# A nanobody interface with a DUF1934 protein

The starting design was a 116-residue nanobody that sat against the strands and loops of a DUF1934 domain-containing protein from Bacillota, using all three CDRs and part of its framework.

Target sequence: MKKEVLITIRGSQRNEWGEEDTIELTTLGYLYKKPDCYYLVYHESEVSGMEGTTTTIKIEPSRVTLNRMGKNEQKSVFEQGVFHECMYITPFGMMSLAVHPSEVFIDLTEMGGTIKLLYELNLERQKVSDNFLSIEVKEA

Starting nanobody: EVQLVESGGGLVQPGRSLTLSCAASGFIFWFHVMGWYRQAPGKQRELVAAIFKTSINYADSVKGRFTISRDNAKNSIYLQMNSLRPEDTALYYCAAFNPITGVEYWGQGTQVTVSS

In silico complex, binder last:
Amino acid sequence: MKKEVLITIRGSQRNEWGEEDTIELTTLGYLYKKPDCYYLVYHESEVSGMEGTTTTIKIEPSRVTLNRMGKNEQKSVFEQGVFHECMYITPFGMMSLAVHPSEVFIDLTEMGGTIKLLYELNLERQKVSDNFLSIEVKEA
Amino acid sequence: EVQLVESGGGLVQPGRSLTLSCAASGFIFWFHVMGWYRQAPGKQRELVAAIFKTSINYADSVKGRFTISRDNAKNSIYLQMNSLRPEDTALYYCAAFNPITGVEYWGQGTQVTVSS
């Protein structure tokens, strides 16, 4: 099953000094249903700052994998309580990126739904922020 | 409003030194990879140096001659350019990259001209 969907992404990040940055964007993409998971696929735009990158999100019952390919290359695996590190390739160079989620909430069906992630972000093996990510999926 | 303001460009003789500065505002500075790009007439824009915390990356053509540094208290980066050559002549851009969101910010550039 493949379905065109409207994807709304809301995120925040807060550093150790209490400074907070937020982002909200809405884009069209595709929801794919597979026997044991879902995939969300969309292209990044000038609005997100990652034009030239395709983002694929694999959603399993208790695990979310975010994969960015193209200009920005990243693979982050979100499992509650599990530290996952990857090599993040950007136009400015390569760096270590890791996520450590305290919460992975998944409420998604072939008709849409919501994914919420609460996690620590580490870059170059130093904690940089506490992050929240909300992904809402609606039929287009 | 995000601003990246370069300064310190100019005309210098080969073999001399120059220091570029970039002052940043309007975003959370320490989240960002900061860097210098340059573009010579008729050439593609190329990365010169980038810095995030203790990680530093240089283009091969400037290694050993240029040094990037960062002052988080002043929201600034610097490029010390030693042993300048005519091929270093370019418009030098300050750039910021949020490694979390992928958002890029660019300055307007400062001209460096190396000639006899």

Numbering runs sequentially along each chain, without an antibody scheme. In CDR1, I28, W30 and F31 lay along the target's Q13 to D21 stretch, while CDR2 met its L123 to V128 stretch. The target's loop residue F92 was surrounded by binder V33, Y37, L47, A95 and F97. Further along CDR3, P99, I100 and E104 reached target Y88, L121 and K71, respectively.

Structures and outcomes alike were computed, so a prediction rather than an assay settled every comparison. Each variant was built from, and judged against, the best design so far, called the reference.

## The F92 loop and the CDR2 edge

F97->I, in CDR3, decreased predicted affinity. The phenylalanine had rested against target T90 and F92, and with isoleucine the nanobody could not be placed reliably. A shorter, branched side chain probably could not cover this loop as the flat ring had.

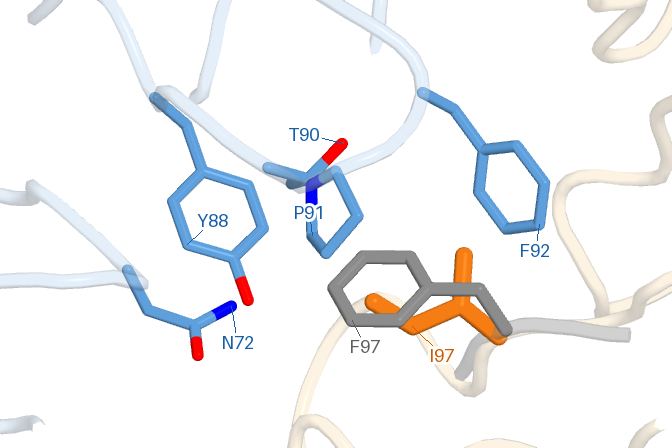
F97->I beside target T90, P91 and F92, with the old side chain in gray, the new one in orange and target residues in blue. These views use one predicted model apiece and draw its polar contacts as dashes; only those that persist from model to model count as bonds in the text.

K53->I, in CDR2, was predicted to be deleterious. The lysine had lain along target Q126, whereas the variant gave no dependable binding geometry. This polar strand position may suit a long, flexible side chain with a polar tip better than a stiff hydrophobic one.

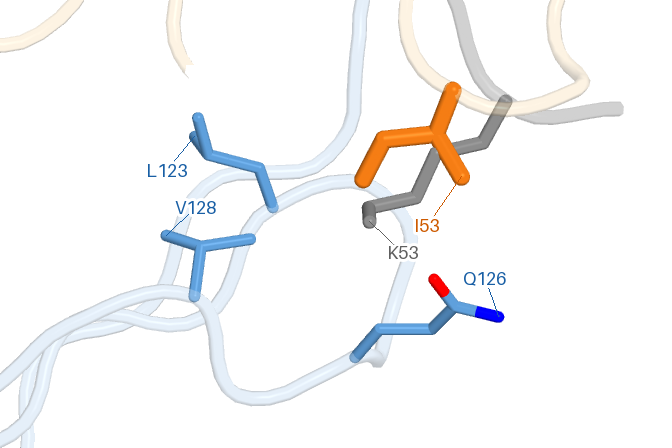
K53->I near target L123, Q126 and V128.

## CDR1 and the acidic strand

I28->K, in CDR1, increased predicted affinity and became the reference. Isoleucine had packed against target E19, E20 and D21; lysine kept the contact with D21 and hydrogen-bonded to the backbone of E20. A positive charge plausibly suited this acidic stretch, although it formed no salt bridge there. Other contacts shifted too: binder F52 gained a backbone hydrogen bond to target Q126, while binder E104 lost its salt bridge to target K71.

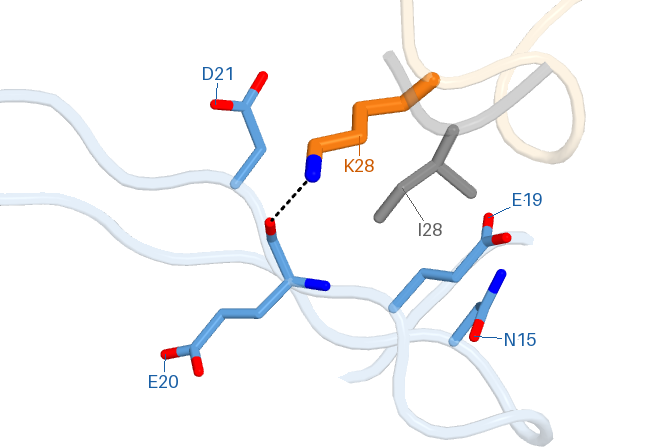
I28->K alongside target E19, E20 and D21.

## Aromatic contacts across the CDRs

The CDR3 pair A95->Y/F97->Y underperformed in silico. Both original residues had touched target F92, and the phenylalanine also met target Y88, T90 and P91. No trustworthy complex emerged for the variant. Crowding around the loop seemed likely, but the bulk added at position 95 could not be separated from the hydroxyl added at 97.

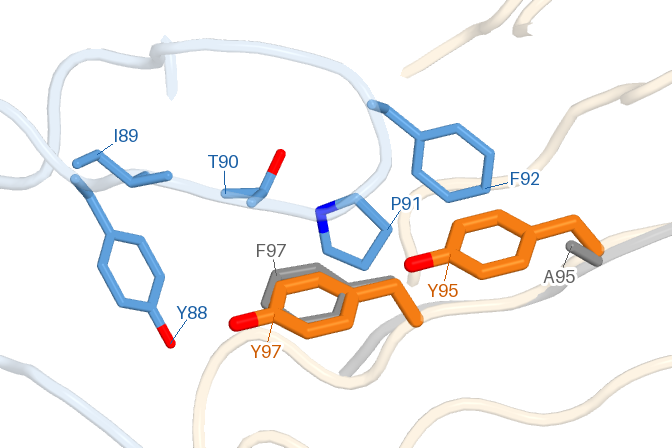
A95->Y/F97->Y laid onto the earlier design's pose, with target residues Y88 through F92.

W30->V, in CDR1, was predicted to be neutral and was not kept. Tryptophan had spanned target N15, W17 and E19, of which valine reached only E19, while binder F31 picked up target E20. The large indole apparently contributed less than its footprint suggested.

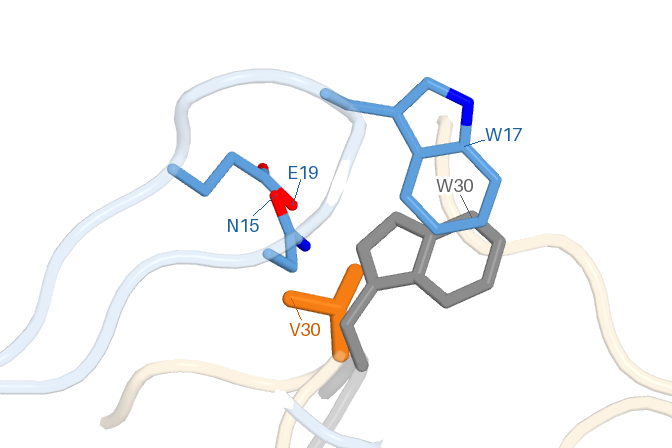
W30->V facing target N15, W17 and E19.

With F52->P, in CDR2, predicted affinity fell sharply. The phenylalanine had covered target L123 and V128, and its backbone had hydrogen-bonded to target Q126. The proline variant had no credible docked arrangement. Proline removes the aromatic ring, lacks an amide hydrogen and restricts the backbone, so both packing and loop shape may have suffered.

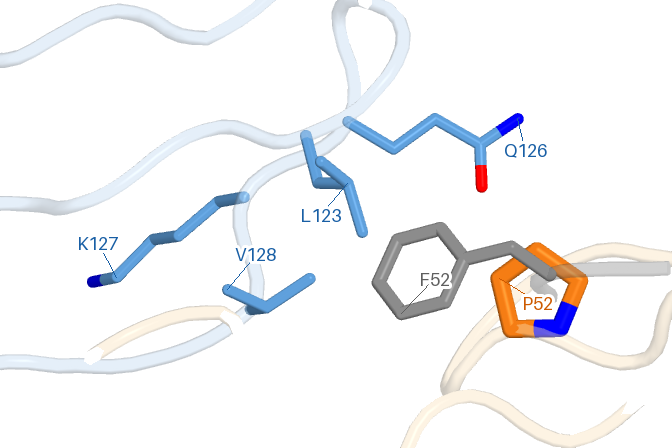
F52->P against target L123, Q126 and V128.

## CDR2 along Q126

T54->N lowered predicted affinity. Threonine had hydrogen-bonded to target Q126 through both backbone and side chain, but asparagine only grazed it, and the return of the salt bridge between binder E104 and target K71 did not compensate. Both side chains are polar, so the exact placement of the threonine hydroxyl probably mattered.

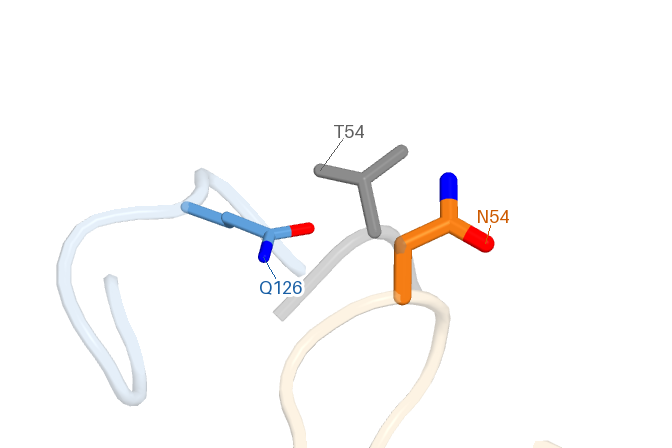
T54->N next to target Q126.

K53->N underperformed the reference in silico. In that reference, lysine packed along target Q126, hydrogen-bonded to the backbone of target K127 and formed a salt bridge with target E16. Asparagine kept only a marginal contact with Q126, and binder F52 lost its backbone hydrogen bond. Together with the isoleucine result, this suggested a need for lysine's reach, its charge, or both.

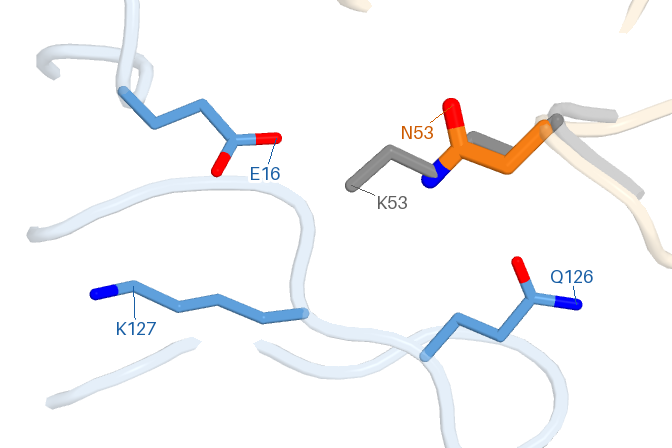
K53->N with target E16, Q126 and K127.

## The CDR1 rim and the CDR3 turn

K28->Y left predicted affinity essentially unchanged, so lysine stayed. Tyrosine leaned on target E19 in place of E20 and D21, and binder F31 and I100 both gained contact with target V128. A positive charge thus seemed dispensable at position 28. Binder K53 also lost its salt bridge to target E16, hinting that this bridge was not its main contribution.

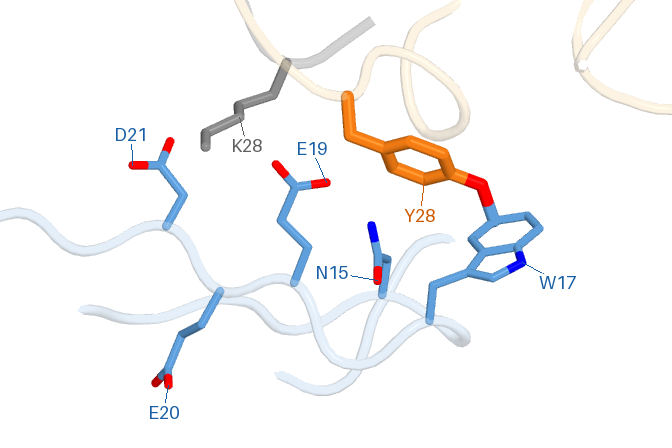
K28->Y by target E19, E20 and D21.

P99->G/G102->L, in CDR3, was predicted to be strongly deleterious. Proline had contacted target L123 and made a backbone hydrogen bond to target Y88, while glycine had only skimmed target N72 and Y88. The variant's position on the target was left uncertain. Losing a rigid proline or replacing a flexible glycine could each have reshaped the loop, and neither was tested alone.

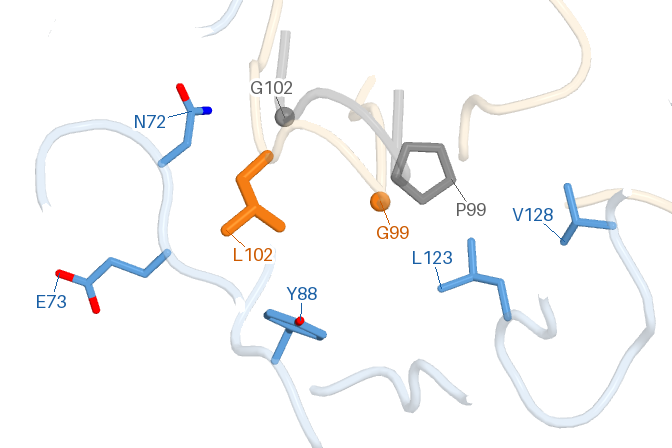
P99->G/G102->L among target N72, Y88 and L123.

## Along CDR1

M34->Y made no appreciable difference in silico and was not carried forward. Methionine and tyrosine each lay at the very limit of contact with target F92, so the position probably had little part in recognition.

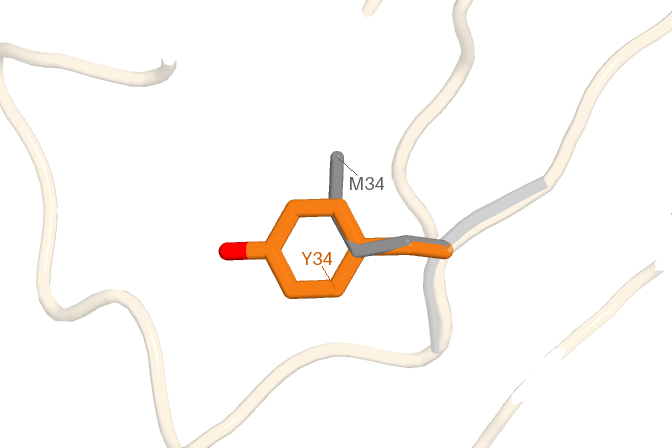
M34->Y, with no target residue close enough to be drawn.

F31->L was predicted to be beneficial and joined K28 in the reference. Phenylalanine had pressed on target Q13, R14, D21 and S129, whereas leucine merely brushed target D21 and V128, and binder W30 now reached target S129. The contacts did not readily explain the gain. Perhaps the smaller side chain let CDR1 settle more comfortably against this largely polar surface.

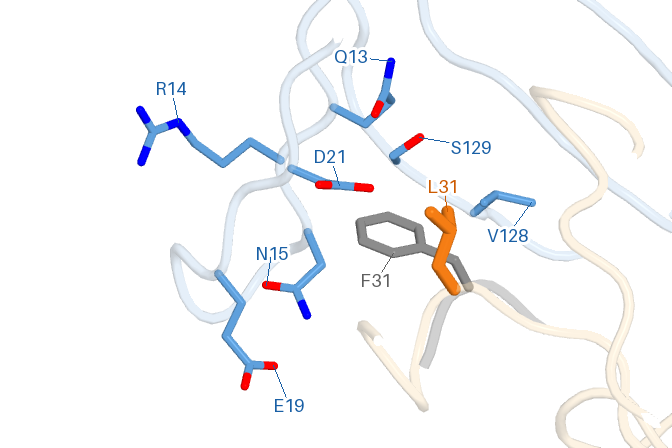
F31->L amid target Q13, R14, D21, V128 and S129.

K28->I caused a large decrease in predicted affinity. Lysine had rested on target D21, and isoleucine moved to target E19. Binder W30 exchanged target S129 for W17, binder V33 left target M95, and binder F52 lost its backbone hydrogen bond to target Q126. In this background, a hydrophobic residue on the acidic strand appeared to disturb the seating well beyond its own site.

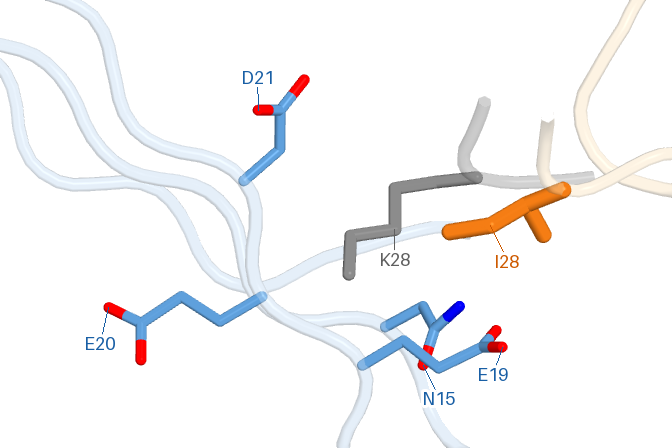
K28->I opposite target E19, E20 and D21.

## CDR2 and CDR3 side chains

K53->D/A95->V, spanning CDR2 and CDR3, was predicted to be deleterious. Aspartate hardly reached target Q126 and lacked lysine's hydrogen bond to the target K127 backbone. Valine still met target F92, as alanine had, but binder Y37 no longer packed there. The loss fitted the earlier results at position 53, although extra bulk at position 95 may have contributed.

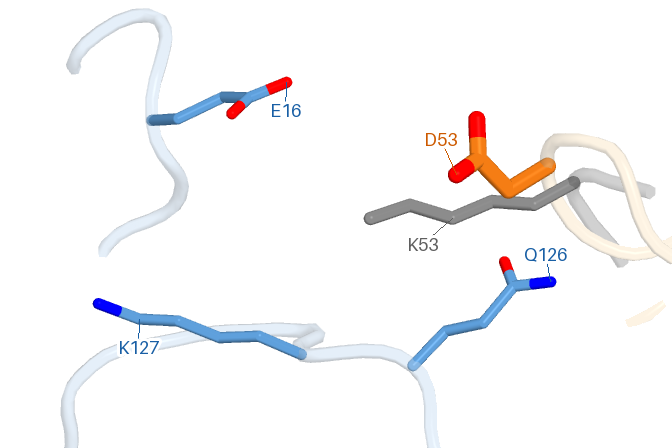
K53->D near target E16, Q126 and K127.

I100->S, in CDR3, outperformed the reference in silico and was carried forward. Isoleucine had contacted target Q13 and L121. Serine kept the former, gave up the latter and hydrogen-bonded to target N131, while binder N98 gained a hydrogen bond to target Q13. A small hydroxyl-bearing residue seemed a better match for these strand amides than a bulky hydrocarbon.

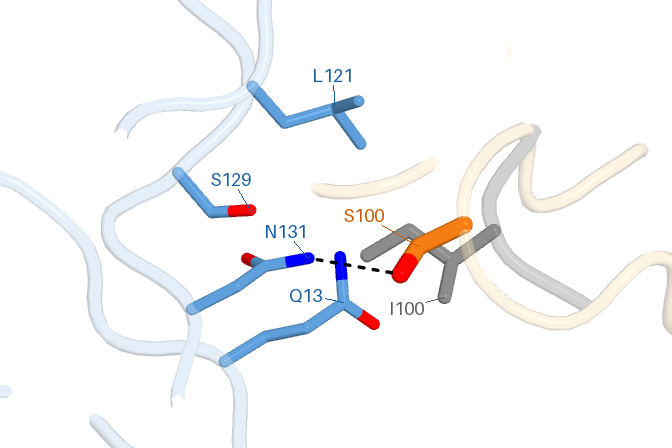
I100->S with target Q13, L121 and N131.

S55->Y/E104->Y was predicted to be neutral, leaving the reference as it was. In CDR2, tyrosine gave up serine's hydrogen bond to target E124 but packed against that residue and target M95. In CDR3, the salt bridge to target K71 gave way to a hydrogen bond to target N72, with packing on target P91 preserved. These exchanges, and some lost CDR1 contacts, may have cancelled out.

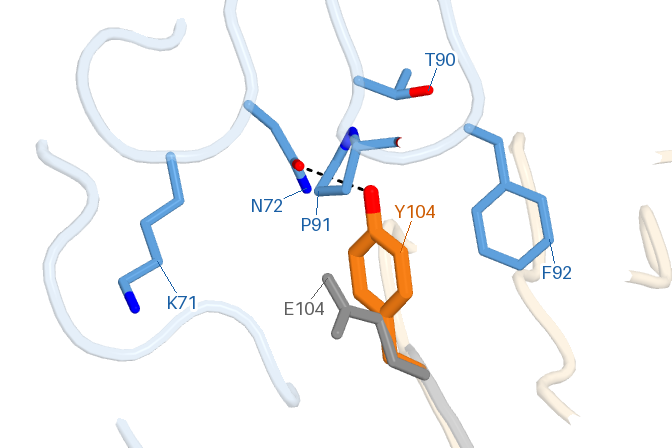
E104->Y beside target K71, N72 and P91.

## CDR1 around N15 and W17

K28->I/W30->D increased predicted affinity, and both substitutions entered the reference. Isoleucine spread over target E19, E20 and D21, where lysine had met only D21. Tryptophan had packed against target R14, N15 and E19 and hydrogen-bonded to E19. Aspartate instead hydrogen-bonded to target N15 and touched target W17, despite lying near the like charge of E19. Binder L31 also gained target N15 and V128.

Isoleucine at position 28 had fared badly alongside W30, so the smaller aspartate may have let the loop accommodate it. However, W30->D was never tested alone, and binder S100 had arrived in the meantime, so neither substitution could be credited separately.

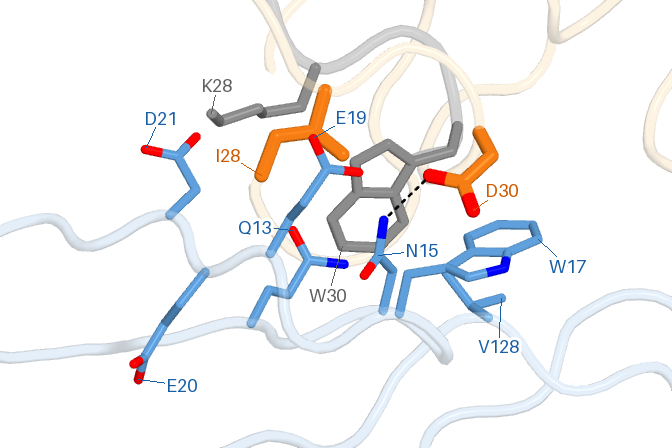
K28->I/W30->D along target N15, W17, E19, E20 and D21.

## CDR3 against the F92 loop

F97->K decreased predicted affinity and was not retained. Lysine still lay against target T90, P91 and F92 but missed target Y88, which the ring had reached. Binder P99 exchanged its backbone hydrogen bond to that tyrosine for packing, and binder E104 lost its salt bridge to target K71. As with isoleucine, an aliphatic chain seemed a poor substitute for the ring, and a charge on this largely nonpolar patch may have added to the cost.

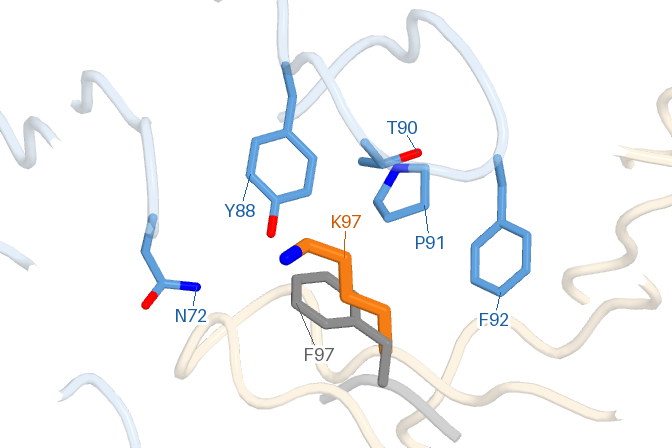
F97->K against target Y88, T90, P91 and F92.

## The whole interface

The best design was the reference produced by K28->I/W30->D. With position 28 back at isoleucine, it differed from the start by W30->D/F31->L/I100->S. It far outperformed the start in silico, and its interface was predicted with confidence.

Final nanobody: EVQLVESGGGLVQPGRSLTLSCAASGFIFDLHVMGWYRQAPGKQRELVAAIFKTSINYADSVKGRFTISRDNAKNSIYLQMNSLRPEDTALYYCAAFNPSTGVEYWGQGTQVTVSS

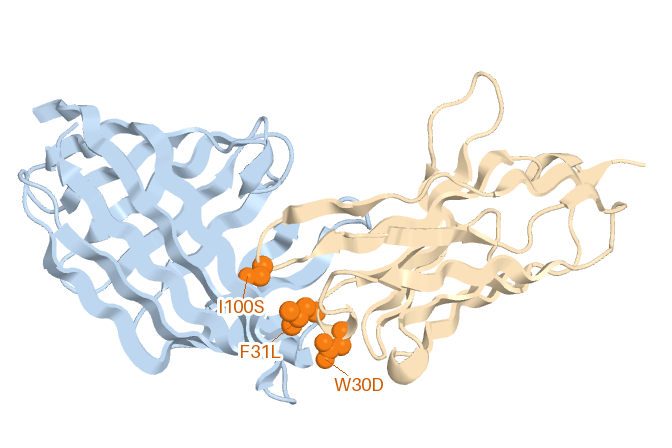
The whole final complex, with the target in pale blue, the binder in pale orange and the side chains that differ from the start as orange spheres.

The predictions favored a binder that enclosed target F92 with nonpolar and aromatic side chains, here V33, Y37, L47, A50, A95 and F97, with phenylalanine preferred to every alternative tried at 97. They also favored binder F52 and P99 over target L123 and V128, with a long, positive K53 and the hydroxyl of T54 beside target Q126.

On the polar face around target Q13, N15 and N131, smaller binder residues were preferred: leucine at 31, serine at 100, and aspartate at 30 when paired with isoleucine at 28. With tryptophan at 30, lysine or tyrosine suited position 28. Binder position 34 tolerated tyrosine, as did 55 and 104 together.

The changes to avoid, by these predictions, were proline at 52, shorter side chains at 53, asparagine at 54, isoleucine or lysine at 97, paired tyrosines at 95 and 97, the joint replacement of P99 and G102, and isoleucine at 28 while W30 remained.